Shaping a minibinder against UPF0178 protein CPR_2251

The binder covers a mostly helical surface of UPF0178 protein CPR_2251 from Clostridium perfringens. This surface offers methionines and other nonpolar side chains, accessible backbone at the end of a helix, and scattered charges. The binder, 67 residues long, meets it with its second and third helices.

Target sequence: MKIIIDGDGCAGRDIIEKVGKKHSVKILIYCTINHMINSDYSEVRMVDDGFQSVDMYVANNTYENDIVITQDYGVAAMALGKGALAISPRGYIYDNDNIDRLLFERHLSQKNRRAGGKSKGNHKRNKEDDDRLYYNLEVLIEKVKAISN

Starting binder: NLIRLLLEAGFTKEELKEMAYDIMIEEVVLINRARRERGGRNPEYYFRLTQEAMDAYLYIVRYIESQ

Backbone model:
């Protein structure tokens, strides 16, 4: 079991690493050369995004009972399909029921952007987001550890 | 061959890659729904189906880029 993330633009990385270190969970970070990441705890893999996106590297290295951190509903869907768990950087847990609704809302949001409507929420990250991510990531880790025992 | 025809018709490589991605994600959602309807049984089977959809997408992206 490992935590895996796209390092480019992932909010809450300090919280993810704090939780991962606390629970002795390996963290794998994919990033591009344009966004250098240094970490004392996490394994950082620099990838070339010319042919495939960083998200596809994340999804391809995702296995059963891994935990994927992503804002992308498509990446979350792939993670669930591979038997992994998925959570957003704001701490919202993805499941099969909410992914169907979220993908429908994504289609509506894309249509609205083209028509000049409002897009998906752009609320500034706050302490509630940090606390939710911390708590819910621990919940997922404990769930996976219970399966292993 | 369809991809060459669409490029000749004026679609950009990026548009075609986005279309291919959306199709792959729709397939993955259907696979996830089927897995749920089976109560999560046979996880290796659904893992393989998901990976096959992802691999097909990546093959299409390579083909688009080679054009």
């Amino acid at each position: 079991m490992k935590i895996i993330i796209d390092g480019d633009g992932c909010a809450g990385r300090d919280i993810i690493e704090k939780v991962g270190k606390k629970h002795s969970v390996k963290i794998l970070i994919y990033c591009t050369i344009n966004h250098m990441i240094n970490s004392d705890y996490s394994e950082v893999r620099m990838v070339d995004d010319g042919f495939q996106s960083v998200d596809m590297y994340v999804a391809n290295n995702t296995y059963e009972n891994d935990i994927v951190i992503t804002q992308d509903y498509g990446v979350a869907a792939m993670a669930l399909g591979k038997g992994a768990l998925a959570i957003s950087p704001r701490g919202y847990i993805y499941d099969n029921d909410n992914i169907d609704r979220l993908l429908f809302e994504r289609h509506l949001s894309q249509k609205n952007r083209r028509a000049g409507g409002k897009s998906k929420g752009n609320h500034k990250r706050n302490k509630e987001d940090d606390d939710r991510l911390y708590y819910n990531l621990e919940v997922l880790i404990e769930k996976v550890k219970a399966i292993s025992n | 061959n369809l991809i060459r025809l669409l490029l000749e018709a004026g679609f950009t490589k990026e548009e075609l890659k986005e279309m291919a991605y959306d199709i792959m994600i729709e397939e993955v959602v259907l696979i996830n729904r089927a897995r749920r309807e089976r109560g999560g049984r046979n996880p290796e089977y659904y893992f393989r189906l998901t990976q096959e959809a992802m691999d097909a997408y990546l093959y299409i992206v390579r083909y688009i880029e080679s054009q």

All structures and binding effects here are computed, and experiments might show otherwise. Each mutant is compared with the parent sequence, meaning the best design so far, and every swap is in the binder.

1. M54→Y replaces a helix 3 methionine that rests against target M56, A59, N60 and M78. The swap is predicted to be a large loss for binding, and it is dropped. No reliable bound arrangement emerges, so there are no new contacts to read. A rigid ring may simply be too bulky for this site.

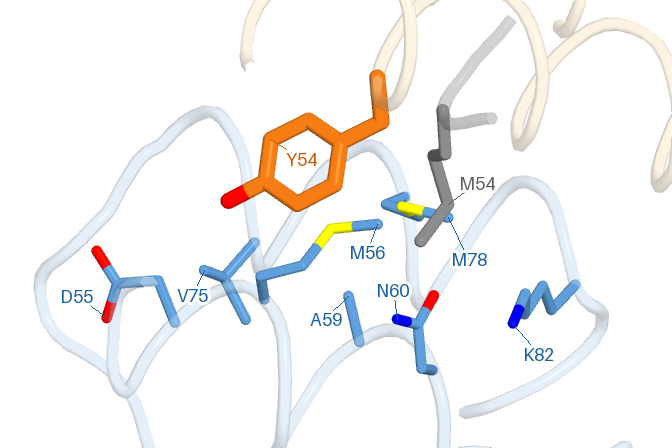
M54→Y near target M56, A59, N60 and M78, with the old side chain gray, the new one orange and target residues blue. Here and below, any dashes link polar atoms that lie close in one sampled model; the discussion ignores those that don't recur across predictions.

2. The binder is changed by P43→Y, at a helix 3 proline with no lasting target contact. What follows is severe impairment of predicted binding, so proline stays. The tyrosine reaches target E64, K82 and G83 and hydrogen-bonds to the backbone of the latter two. However, binder R36 loses its salt bridge to target D97, and binder T50 its packing against target K82. The new contacts may come at the price of shifting the interface.

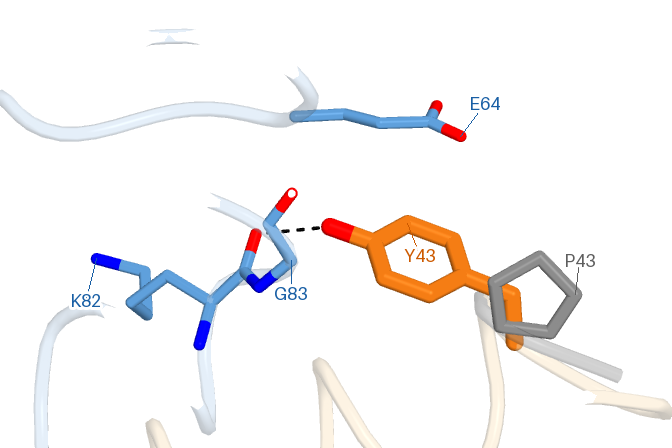
P43→Y beside target E64, K82 and G83.

3. M54→L puts a branched side chain where methionine touches target M56, A59, N60 and M78. The modelled hold on the target is looser, and the parent sequence stands. Leucine keeps these neighbours except N60. Binder Y21 and D22 gain contacts, but binder I25 leaves target L103 and the bridge to target D97 breaks. Since leucine and methionine are both nonpolar, shape is the likelier problem.

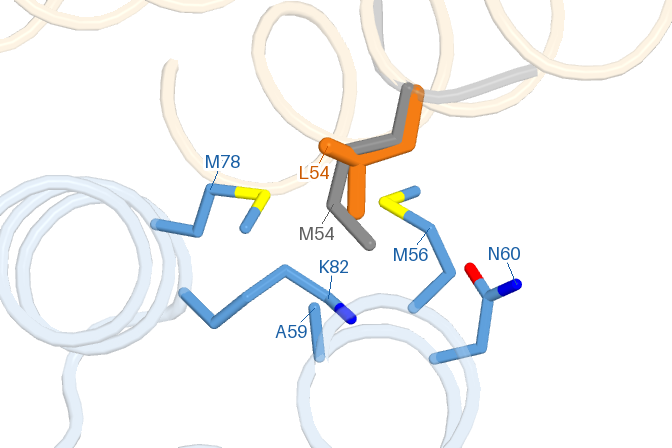
M54→L among target M56, A59, N60 and M78.

4. T50→L replaces a helix 3 threonine that lies against target G81 and K82 and hydrogen-bonds to the G81 backbone. This mutant is predicted to bind worse and is set aside. Leucine preserves the packing but has no hydroxyl for the bond. Binder N32 also loses its bond to target G81, and the bridge to target D97 disappears. These polar losses plausibly outweigh new contacts made by binder Y21.

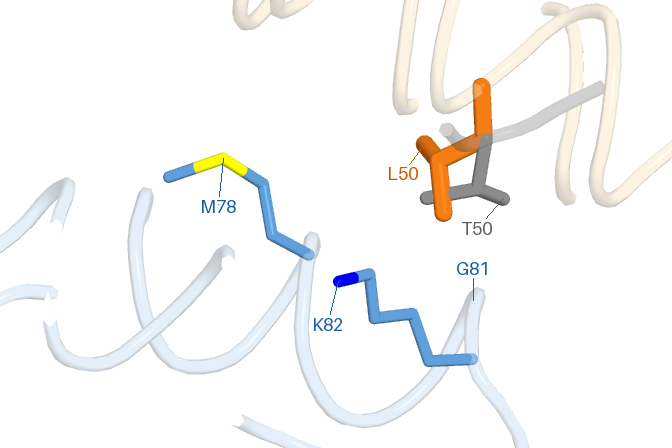
T50→L with target M78, G81 and K82.

5. M54→I again exchanges the methionine lying against target M56, A59, N60 and M78. According to the prediction, the binder is no better or worse at holding the target, and methionine is retained. Isoleucine touches only M78, while binder Y21 picks up target M56 and binder V29 reaches target Y73 and I99. These may compensate, though the contacts do not clearly explain why isoleucine fares better than leucine.

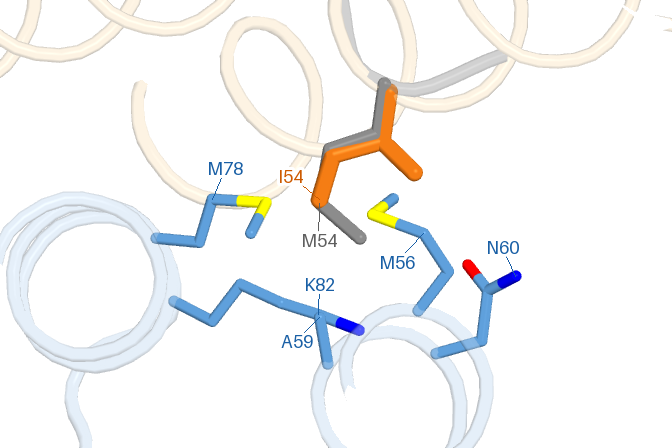
M54→I near target M56, A59, N60 and M78.

6. R62→E reverses the charge of a helix 3 residue that leans on target F51. Predicted affinity is about level, leaving the parent sequence in place. Glutamate also lies against F51, which suggests that this contact uses the side chain's carbon stem more than its charged tip.

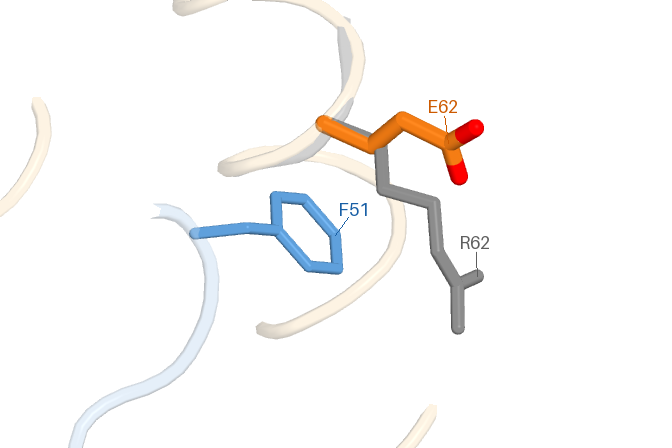
R62→E beside target F51.

7. E18→D shortens a helix 2 glutamate that only grazes target Q110. The swap is computed to be binding-neutral and is not kept. Aspartate has no persistent partner, although binder D22 now hydrogen-bonds to target Q110 and binder E26 to target H107. The original contact probably contributes little.

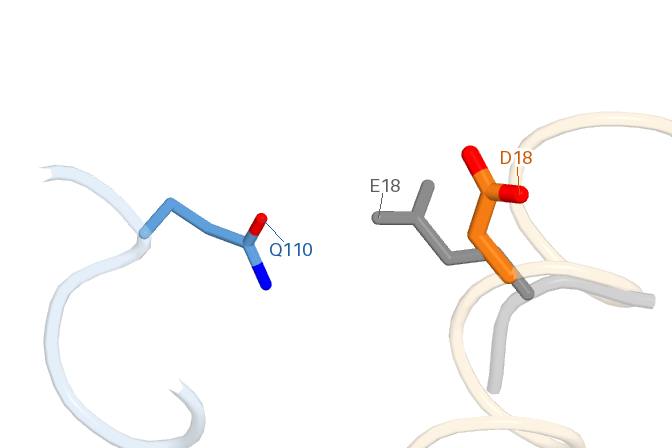
E18→D near target Q110.

8. F47→Y adds a hydroxyl to a helix 3 ring that sits against target Y63 and K82. Predicted binding is enhanced, and this mutant becomes the parent sequence. Tyrosine lies against target E64, K82 and G83, while binder T50 loses its packing on K82. A more polar ring may suit these charged surroundings, although no new hydrogen bond appears.

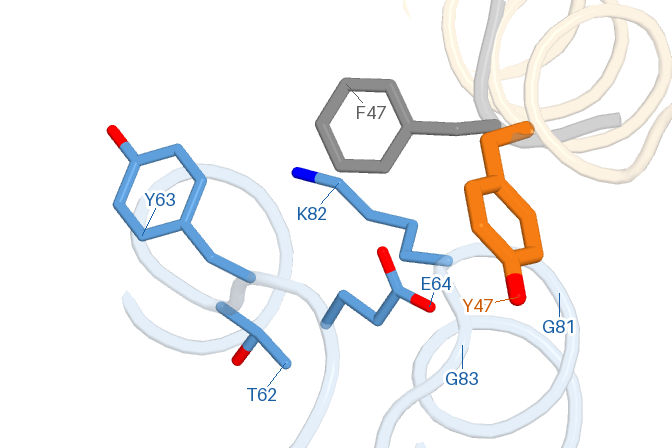
F47→Y with target Y63, E64, K82 and G83.

9. In N1→S/Y47→R/V61→A, the old loop asparagine has no regular partner, the tyrosine touches target E64, K82 and G83, and the helix 3 valine brushes target F51. The modelled hold is slightly tighter, and all three swaps enter the parent sequence. Arginine forms a salt bridge with target E64 and stays against K82, while serine and alanine make no stable contact. Charge pairing is a plausible cause, but the swaps are not tested separately.

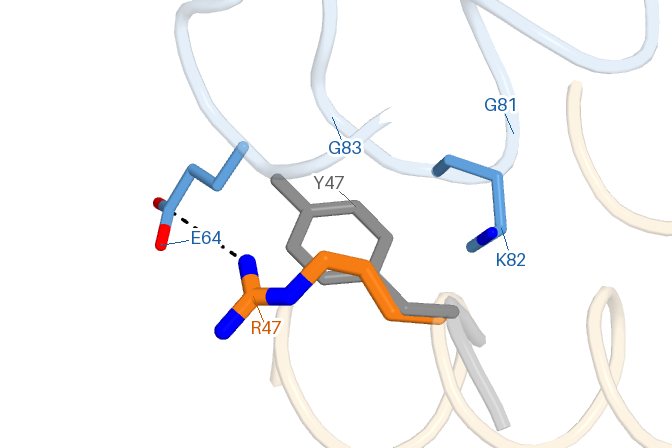
Y47→R with target E64, K82 and G83.

10. V28→M lengthens a helix 2 side chain seated on target A77 and M78. The mutant is expected to bind far worse, so valine stays. Methionine touches only M78. Despite new contacts with target R106 and R114, binder Y21 leaves target M56, binder I25 leaves M78, and binder N32 loses its bond to target G81. The longer chain probably pushes helix 2 out of a close fit.

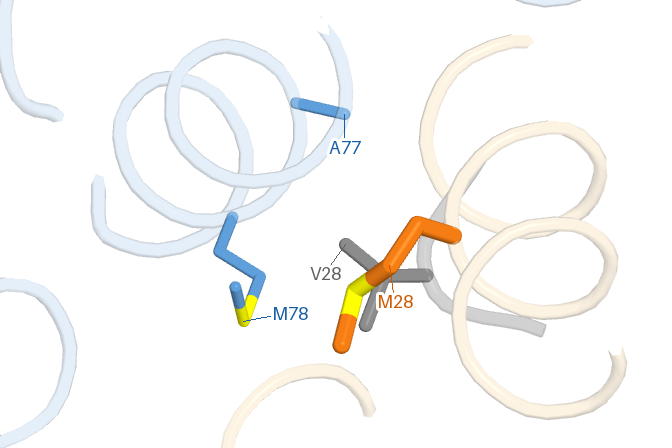
V28→M beside target A77 and M78.

11. N32→L replaces a helix 2 asparagine that hydrogen-bonds to the backbone of target A77 and G81. According to the prediction, this makes the binder slightly better at holding the target, and the swap is carried forward. Leucine nestles against target A77 and L80, and binder R35 gains a hydrogen bond to target N96. Polar groups must shed water to bond at an interface, so nonpolar packing may be a fair trade here.

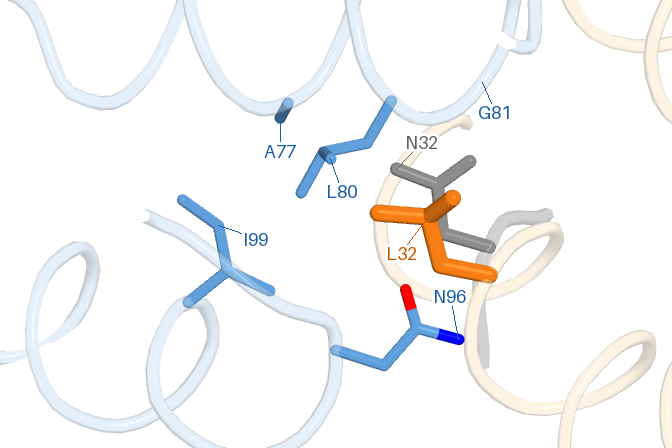
N32→L among target A77, L80, G81 and N96.

12. Y21→T/R47→E/Y57→W alters both contacting helices. Binder Y21 covers target M56 and M78, binder R47 pairs with target E64, and binder Y57 touches target M56. Predicted affinity falls sharply, and the mutant is discarded. Threonine loses the tyrosine's contacts, glutamate brings negative charge close to target E64, and tryptophan still meets M56. Lost packing and charge repulsion are both likely costs, but their shares cannot be separated.

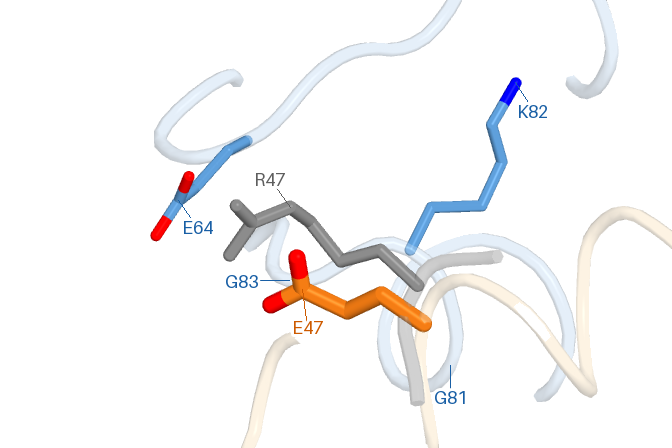
R47→E near target E64, K82 and G83.

13. In R35→L/R47→K/L58→I, the old R35 on helix 2 bonds to target N96 and the L80 backbone, binder R47 pairs with target E64, and binder L58 on helix 3 touches target Q52 and M56. The combination is neutral for predicted binding and is not adopted. Lysine preserves the salt bridge, leucine merely skims N96, and isoleucine keeps M56. Gains elsewhere, including a hydrogen bond from binder Y21 to target D55, may offset the lost bonds.

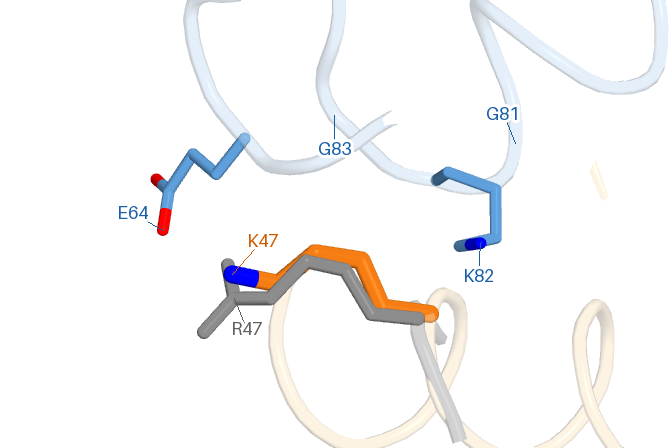
R47→K near target E64, K82 and G83.

14. M54→I/L58→W/R62→Y changes helix 3, where the methionine touches target M56, A59, N60, M78 and K82, the leucine target Q52 and M56, and the arginine target F51. Slight impairment of computed binding follows, so the parent sequence stands. Isoleucine keeps only M78 and K82, tryptophan spreads over target F51, Q52, M56, Y57 and N60, and tyrosine stays on F51. Binder R33 loses its salt bridge to target D100, and binder R35 its bond to target N96. The added packing may not repay these losses, though no single swap can be blamed.

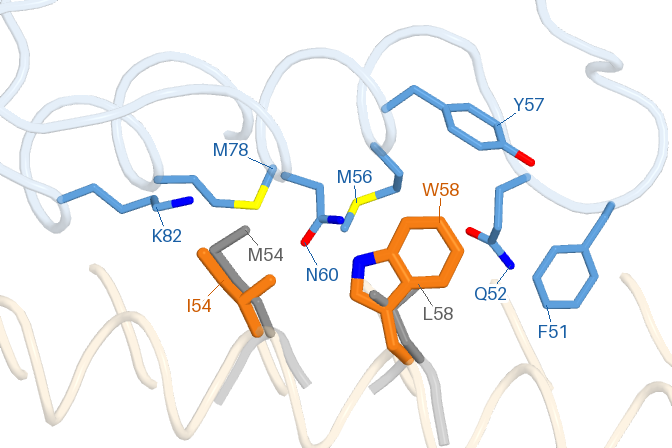
M54→I/L58→W with target F51, Q52, M56, Y57, N60 and M78.

The best design is mutant 11, which carries N1→S/N32→L/F47→R/V61→A and is predicted to bind far better than the starting binder.

Final binder: SLIRLLLEAGFTKEELKEMAYDIMIEEVVLILRARRERGGRNPEYYRRLTQEAMDAYLYIARYIESQ

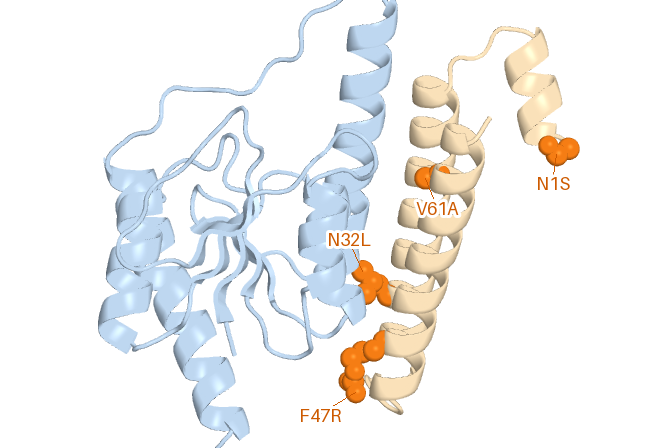
The final complex, with the target pale blue, the binder pale orange and side chains that differ from the start as orange spheres.

The predictions favor a nonpolar centre, in which binder Y21, M24, I25, V28, M54, Y57 and L58 cover the patch around target M56 and M78. Binder position 28 suits compact valine, and position 54 suits methionine, with isoleucine tolerated. At position 32, leucine has a slight edge over asparagine, whereas position 50 prefers threonine, bonded to the backbone of target G81, over leucine.

Around this centre, the favored design pairs binder D22, R33 and R36 with target R106, D100 and D97, respectively. At binder position 47, tyrosine is preferred to phenylalanine, and arginine or lysine can pair with target E64, though both appear only alongside other swaps. The predictions argue against tyrosine at binder positions 43 or 54, leucine at 50 or 54, and methionine at 28. Less certainly, they also discourage a negative charge at 47 and a small side chain at 21.